Fitting a nanobody to an eL8-family ribosomal protein

A surface that mixes charged side chains, small hydrophobic patches and exposed backbone is a demanding one to bind. A partner has to cover the nonpolar parts while replacing the hydrogen bonds that the polar parts make with water. The target here, a ribosomal protein eL8/eL30/eS12/Gadd45 domain-containing protein from Lactobacillales, poses this problem along a strand flanked by helices.

Target sequence: MIDQTQRALNLIGLSLKAGKLIMGEGLVLAALRQHKLHLVIVAADASDGTRRMLTSKSASYQTPIIEAFSKEAIDQALGRPRTILGVTDVGFAKRLIALLNTQGA

Starting nanobody (VHH): EVQLVESGGGLVQAGGSLRLSCAASGFTLSSSNAYWYRQAPGKEREWVAAITRSGRTYYADSVKGRFTISRDNSKNTVYLQMNSLKPEDTAVYYCNVLVVKGLFNFDWYWGQGTQVTVSS

Predicted complex (target, then binder):
């Protein structure tokens, strides 16, 4: 069976190719405020301050947030060393949530 | 058959304490982030606290140092310990979880809420 983390990274790559992925703190926060996001992903190795800020903001706008991947894994998958991703498409978001929620803590 | 049932609310004097419980059934709570929100009369619902799948906890600035979110996986229950309560903490408190039932089958669930009233 294909590793679910790799399946999720592949799906993030597809969402970027489809123009449905926003990257970086400023753009993700702007999209959150505009209710354009269906999922926020924060790298598990992001700073505690970043994780706290995004957890607070995503909760305020009732947008799902998942702590997943490392900065390195995102860089390898997308060619960009990002810690913060926003998914603008509900279909991609639902699939990513399903894949990532089965990984345990 | 997913249910979230809050309990533990009531009337308390300022400076007092309450512990809220949110008992979950129909899914495994530890596989989800869990949240507490509150809504005071005439105000928008606001986020209070979160506990992640990994057990990290986060709080709104207004409750830091006074409230503690925790989870007991053996009881499938999330808690909110509220200490040093103030009249401004008066609100209906809601438990909130995203429940994943399958690849494309998930929804947000809310409890019915529990009233907390803090008198001066």
């Amino acid at each position: 069976m294909i590793d679910q983390t790799q399946r999720a990274l592949n799906l993030i790559g597809l969402s970027l190719k489809a123009g449905k992925l926003i990257m970086g703190e400023g753009l993700v926060l702007a999209a959150l405020r505009q209710h354009k996001l269906h999922l926020v992903i924060v790298a598990a190795d992001a700073s505690d301050g970043t994780r706290r800020m995004l957890t607070s903001k995503s909760a305020s706008y009732q947008t799902p947030i998942i702590e997943a991947f490392s900065k390195e894994a995102i860089d390898q998958a997308l060619g960009r060393p990002r810690t913060i991703l926003g998914v603008t498409d509900v279909g991609f978001a639902k699939r990513l949530i399903a894949l990532l929620n089965t990984q345990g803590a | 058959e997913v249910q979230l049932v809050e309990s533990g609310g009531g009337l308390v004097q300022a400076g007092g304490s309450l512990r809220l419980s949110c008992a979950a059934s129909g899914f495994t709570l530890s596989s989800s982030n869990a949240y507490w929100y509150r809504q005071a009369p005439g105000k928008e619902r606001e986020w209070v606290a979160a506990i992640t799948r990994s057990g990290r906890t986060y709080y709104a600035d207004s409750v830091k140092g006074r409230f503690t979110i925790s989870r007991d996986n053996s009881k499938n229950t999330v808690y909110l310990q509220m200490n040093s309560l103030k009249p401004e903490d008066t609100a209906v408190y809601y438990c909130n979880v995203l429940v994943v039932k399958g690849l494309f089958n998930f929804d947000w669930y809310w409890g019915q809420g529990t009233q907390v009233t803090v008198s001066s």

All structures here are computed, as is every verdict on whether a mutation helps, harms or leaves binding alone; nothing is measured. Numbering runs sequentially along each chain and follows no antibody scheme. Residues belong to the binder unless marked as the target's, and each design is made from and compared with the incumbent, the best design so far.

The first design is S32N+T52L. S32 in CDR1 has no stable contact, and T52 in CDR2 only grazes target E67 on the strand. The pair ranks higher than the start and becomes the incumbent. L52 packs against target E67, while N32 still lacks a steady partner. Elsewhere, D61 gains a salt bridge to target R52, and R56 stops packing against target R51. The larger leucine may fill space that threonine leaves empty, though neither mutation is tested alone.

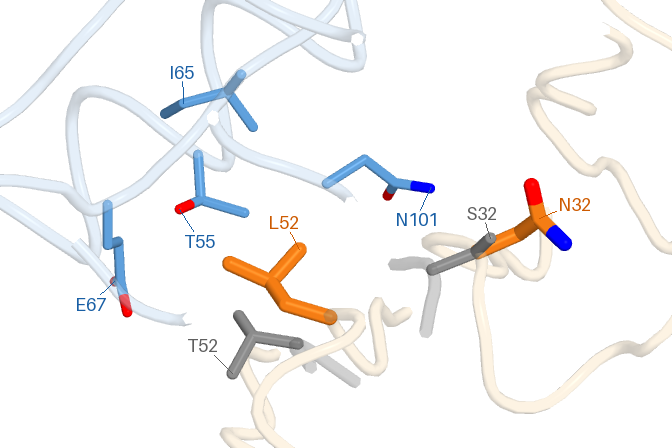
T52L and S32N near target T55, I65, E67 and N101, with old side chains in gray, new ones in orange and target residues in blue. Only one of the repeated predictions is pictured each time, with dashes for its possible hydrogen bonds; the description keeps to bonds found in a majority of the models.

A50Q+F104P changes an alanine that brushes target T55 and a CDR3 phenylalanine that lies against target K94 and R95, with a backbone hydrogen bond to that lysine. Predicted affinity is far lower, and the incumbent stays. No reliable pose emerges. Glutamine could crowd the interface, and proline both removes the aromatic ring and restricts the loop, so either might be responsible.

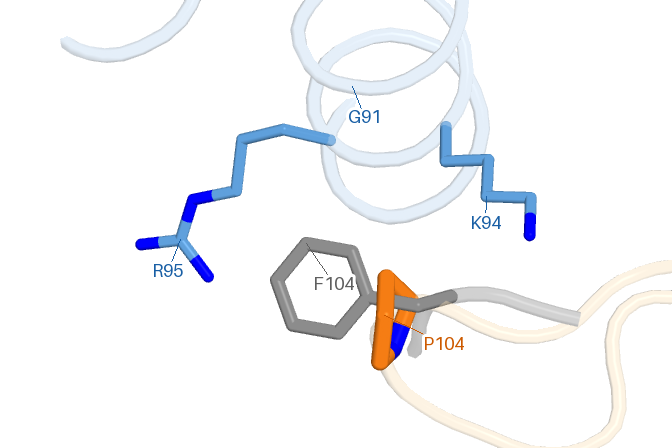
F104P with target G91, K94 and R95.

Y35D+F104M replaces the same phenylalanine together with Y35, which rests on target A59. This design comes out behind in the prediction. The nanobody adopts a different pose, in which D35 forms a salt bridge with target K94, and M104 makes a backbone hydrogen bond with target I65 and packs against target I66, E67 and N101. These new contacts apparently do not make up for the arrangement they replace.

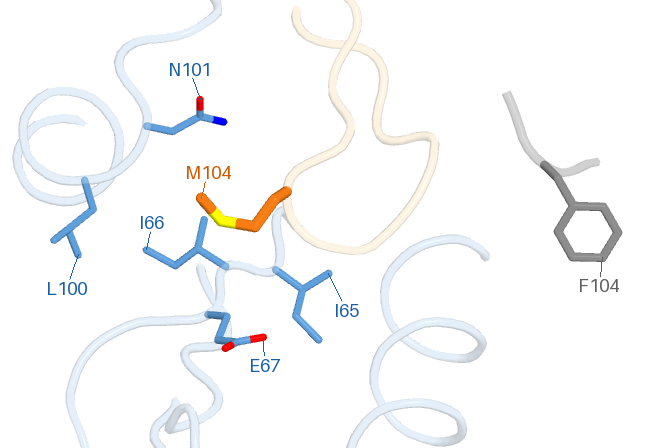
F104M with target I65, I66, E67 and N101, the old binder laid onto the new pose.

In R56A+N105S, the outgoing arginine makes a salt bridge with target E67 but sits near the positive target R51, while N105 has no lasting contact. The pair is predicted to be neutral and is not kept. A56 hardly reaches target E67, S105 stays free, and L103 loses its packing against target A98. Giving up an attraction and a repulsion together may roughly cancel out.

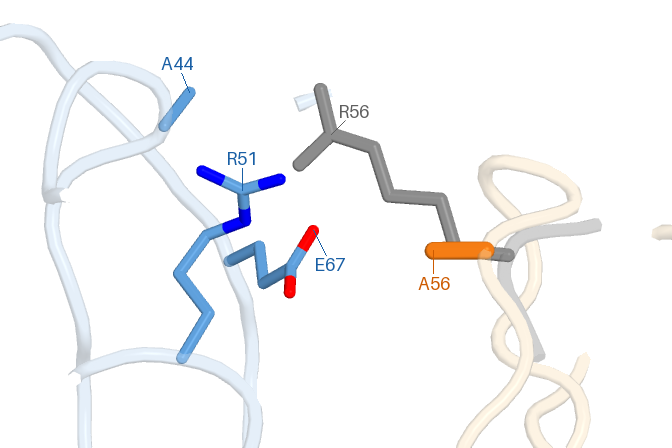
R56A with target A44, R51 and E67.

L98Q alters a CDR3 leucine that sits against target P64, just before the strand. It scores far below the incumbent, and the complex cannot be modelled with confidence. The loss belongs to this one mutation, perhaps because glutamine's long polar side chain fits poorly against the proline ring.

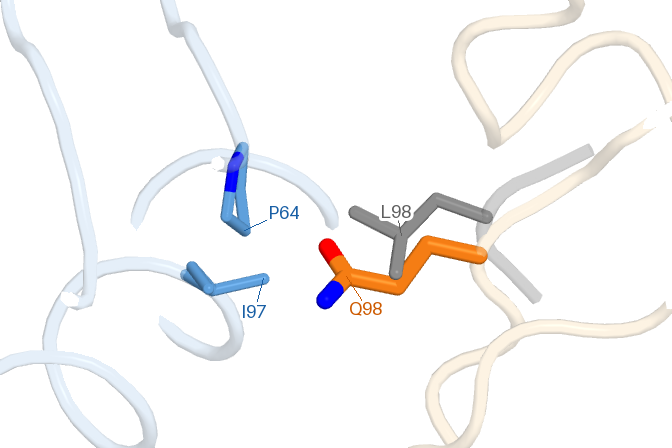
L98Q with target P64 and I97.

S31G+R56N changes a serine that skims target N101, along with the arginine between target R51 and E67. The design comes out ahead in the prediction, and both mutations are carried forward. The G31 backbone now hydrogen-bonds to target N101, and both N56 and S54 hydrogen-bond to target E67, although Y37 and V100 lose their packing against target A59 and I97, respectively. Asparagine plausibly serves the glutamate without repelling the neighboring arginine, and glycine may help CDR1 settle. Their shares cannot be separated.

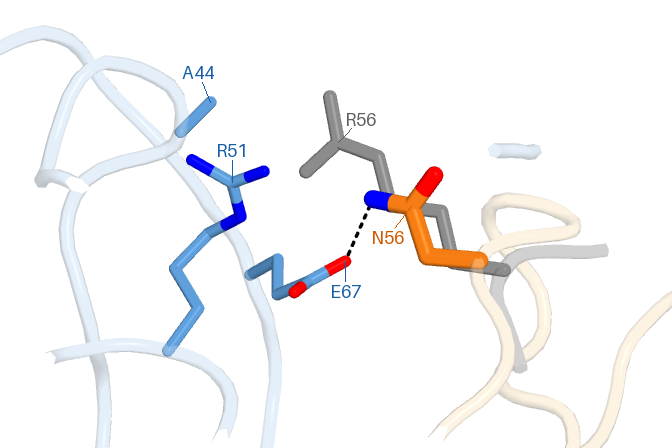
R56N with target A44, R51 and E67.

F104Y adds a hydroxyl to a ring that, in this incumbent, leans on target R95. The ranking is about the same, so phenylalanine stays. Y104 contacts both target K94 and R95, suggesting that either ring can lie along the nonpolar stems of these basic residues.

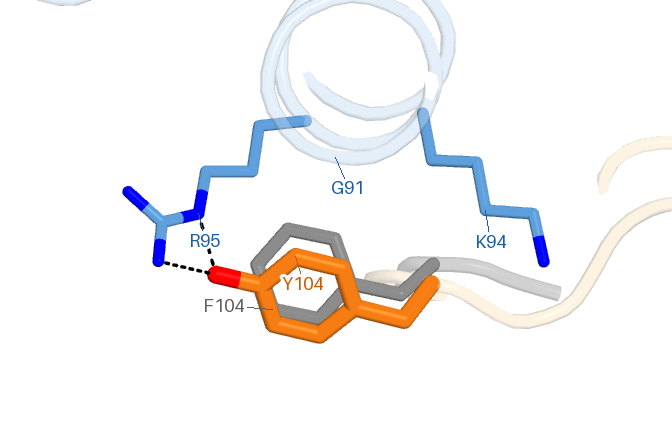
F104Y with target G91, K94 and R95.

S54V+N96G replaces a serine hydrogen-bonded to target E67 and an asparagine with no consistent target contact. It ranks far lower. V54 scarcely meets the glutamate, and G96 has no steady partner. Valine cannot replace the hydroxyl's hydrogen bond, which is a likely cost, but glycine could also loosen the base of CDR3.

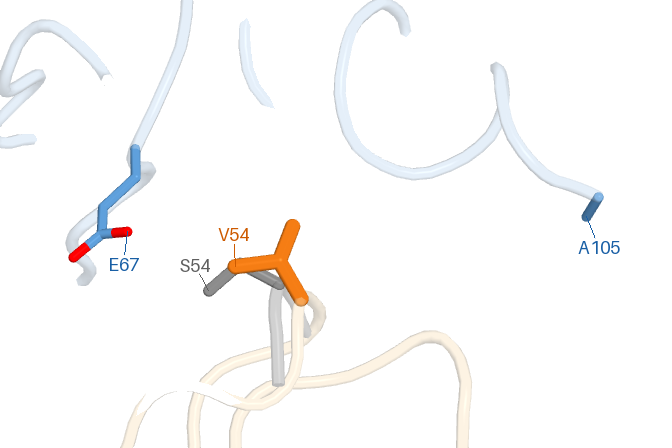
S54V with target E67 and A105.

L98N+G102Q revisits the leucine on target P64 and also changes a glycine in faint contact with target A98. Predicted affinity is essentially unchanged, and neither mutation is kept. N98 still packs against the proline, Q102 makes no stable contact, and F104 comes off target R95. Position 98 can therefore accept a polar residue, at least in this pairing. Asparagine is close to leucine in length and branching, so shape may explain why it fares differently from glutamine.

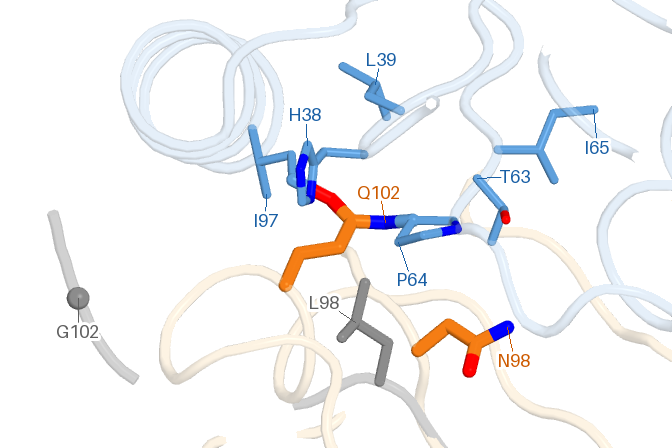
L98N and G102Q with target T63, P64, I65 and I97.

N33Q+Y35I alters two CDR1 contacts, the hydrogen bond from N33 to the backbone of target I65 and the packing of Y35 against target A59. The pair is predicted to be strongly deleterious and yields no dependable pose. A longer amide may overshoot the strand, or isoleucine may stand in poorly for the flat ring.

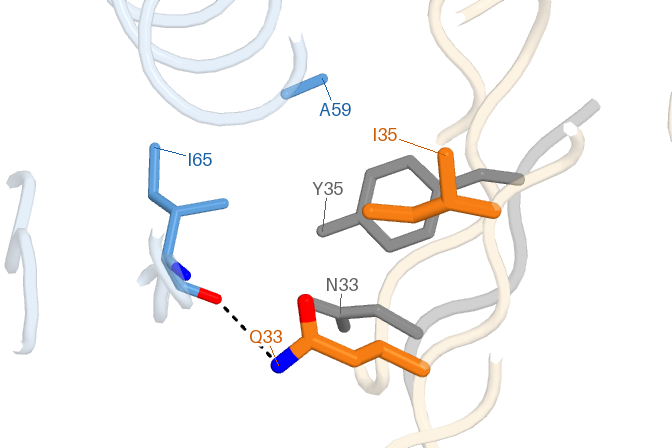
Y35I and N33Q with target A59 and I65.

R53H exchanges a CDR2 arginine that hydrogen-bonds to the backbone of target L100 and lies against target N101. It scores above the incumbent and takes its place. H53 packs against target I66, E67 and G104 and hydrogen-bonds to the backbone of target E67, while N32 gains a hydrogen bond to target N101. The credit belongs to this single mutation, probably because the compact ring engages the strand where arginine reaches past it.

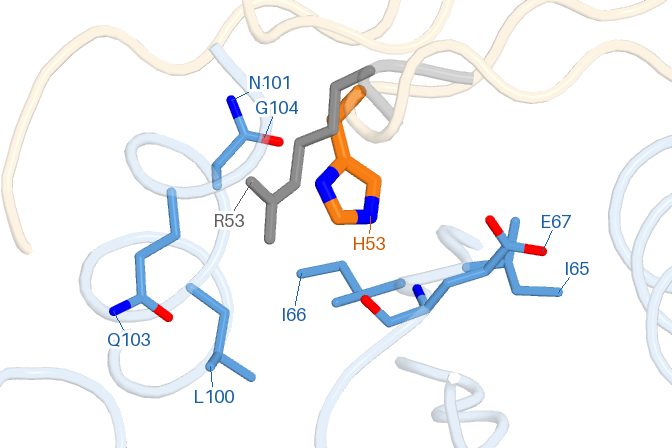
R53H with target I66, E67, L100, N101 and G104.

L52M+Y59D changes a leucine now nestled among target T55, I65 and E67, and a tyrosine that just reaches target R52. The design ranks lower. D59 forms a salt bridge with target R52, but M52 keeps only the contact with target E67. G31 loses its hydrogen bond to target N101, and H53 loses its hold on target I66 and the target E67 backbone. Branched leucine may seat the loops better than flexible methionine does.

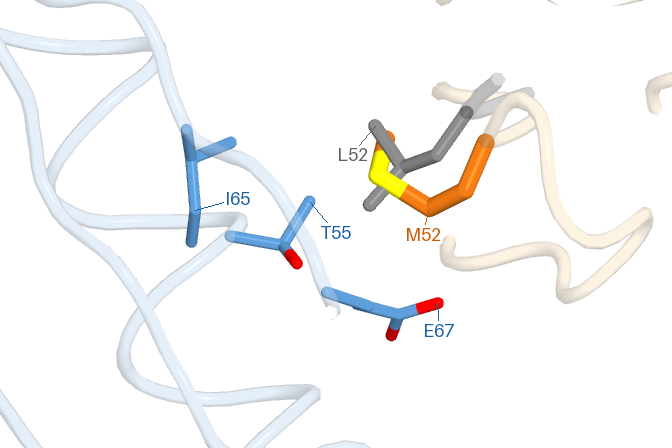
L52M with target T55, I65 and E67.

V100W+F106I redistributes bulk in CDR3, where V100 touches target N101 and F106 covers target P64, K94 and I97. It comes out about level in the prediction and is set aside. W100 adds contact with target I97, while I106 lets go of target P64. Y37 gains a hydrogen bond to target Q62 and F104 meets target K94, but N32 loses its bond to target N101. The gains and losses seem to balance.

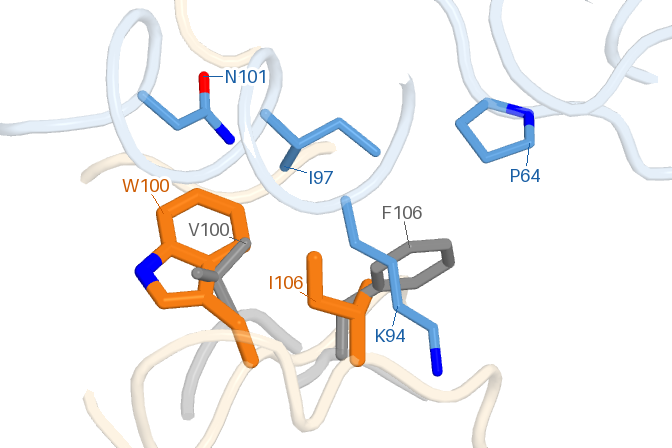
F106I and V100W with target P64, K94, I97 and N101.

H53R+W108F replaces the histidine on the target strand and a tryptophan spanning target Q62, T63 and P64. Predicted affinity is lower. R53 returns to target L100 and N101, and F108 no longer covers target T63. The earlier single mutation at position 53 points to arginine as a cost, leaving the effect of the smaller ring uncertain.

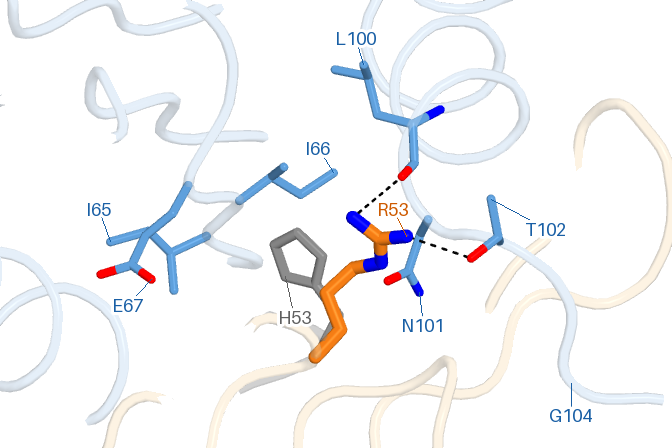
H53R with target I66, E67, L100, N101 and G104.

L29V+Y59D changes a CDR1 leucine without a steady target contact and the tyrosine at the edge of target R52. The combination is predicted to be beneficial and becomes the incumbent. D59 again forms a salt bridge with target R52, and V29 stays out of contact. Y37 gains a hydrogen bond to target Q62, while H53 stops packing against target E67 but keeps its backbone bond. The charge pair is the likeliest gain, which would implicate methionine in L52M+Y59D, although an indirect effect of V29 remains possible.

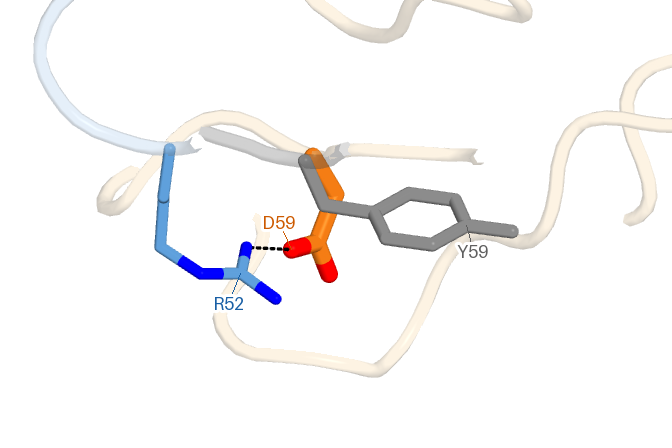
Y59D with target R52.

S30Y+Y58N swaps a serine with no regular partner and a tyrosine that lies across target R51, R52, T55 and E67, hydrogen-bonding to target R51 and E67. It falls far behind in the prediction. Y30 finds no stable contact. N58 touches target R52 and T55 and hydrogen-bonds to the threonine, but reaches neither of the tyrosine's hydrogen-bond partners. Losing a ring that supplies both broad packing and a well-placed hydroxyl probably explains the drop.

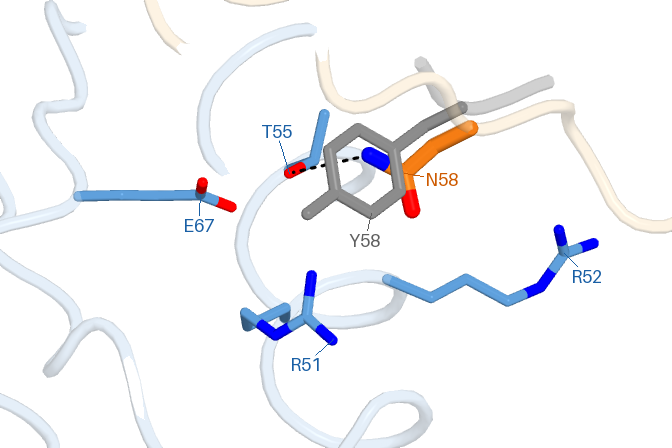
Y58N with target R51, R52, T55 and E67.

H53R+L103P changes the histidine that contacts target I66 and the target E67 backbone, plus a leucine that grazes target A98. The design scores below the incumbent. R53 once more shifts to target L100 and N101, P103 remains marginal, and D61 gains a salt bridge to target R52. The result fits a preference for histidine at position 53, though proline may contribute.

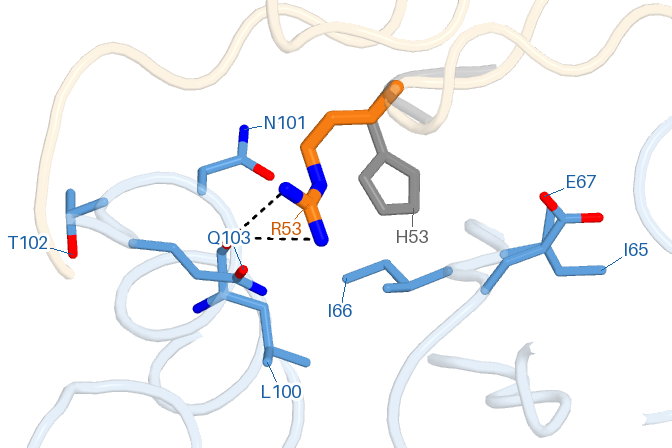
H53R with target I65, I66, E67, L100 and N101.

The best design overall carries L29V+S31G+S32N+T52L+R53H+R56N+Y59D. It ranks far higher than the start, and its interface is predicted with confidence.

Final sequence: EVQLVESGGGLVQAGGSLRLSCAASGFTVSGNNAYWYRQAPGKEREWVAAILHSGNTYDADSVKGRFTISRDNSKNTVYLQMNSLKPEDTAVYYCNVLVVKGLFNFDWYWGQGTQVTVSS

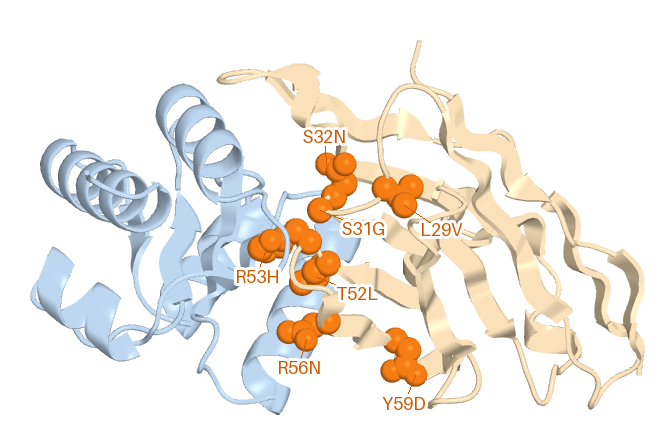
The whole final complex, with the target in pale blue, the binder in pale orange and the side chains that differ from the start as orange spheres.

The predictions favor a binder that engages the target strand from I65 to E67 with closely fitting side chains. N33 and H53 hydrogen-bond to its backbone, L52 packs against it, and the small, neutral donors S54 and N56 meet its glutamate. Y58 links that glutamate to target R51 and covers the adjoining helix, with an acidic residue at position 59 facing target R52. In CDR1, G31 and N32 supply hydrogen bonds to target N101.

Around this polar center, the modelled interface uses aromatic and aliphatic packing: Y35 and W47 on target A59, L98 and W108 on target P64, and F104 and F106 along the target helix bearing K94, R95 and I97. There is some latitude in CDR3, where tyrosine at 104 and a paired exchange of bulk at 100 and 106 are predicted to be neutral. The predictions argue most directly against glutamine at 98 and arginine at 53. On the less certain evidence of paired mutations, they also discourage losing the aromatic rings at 35, 58 and 104, lengthening the side chains at 33 and 50, placing methionine at 52, and removing the hydrogen-bond donor at 54.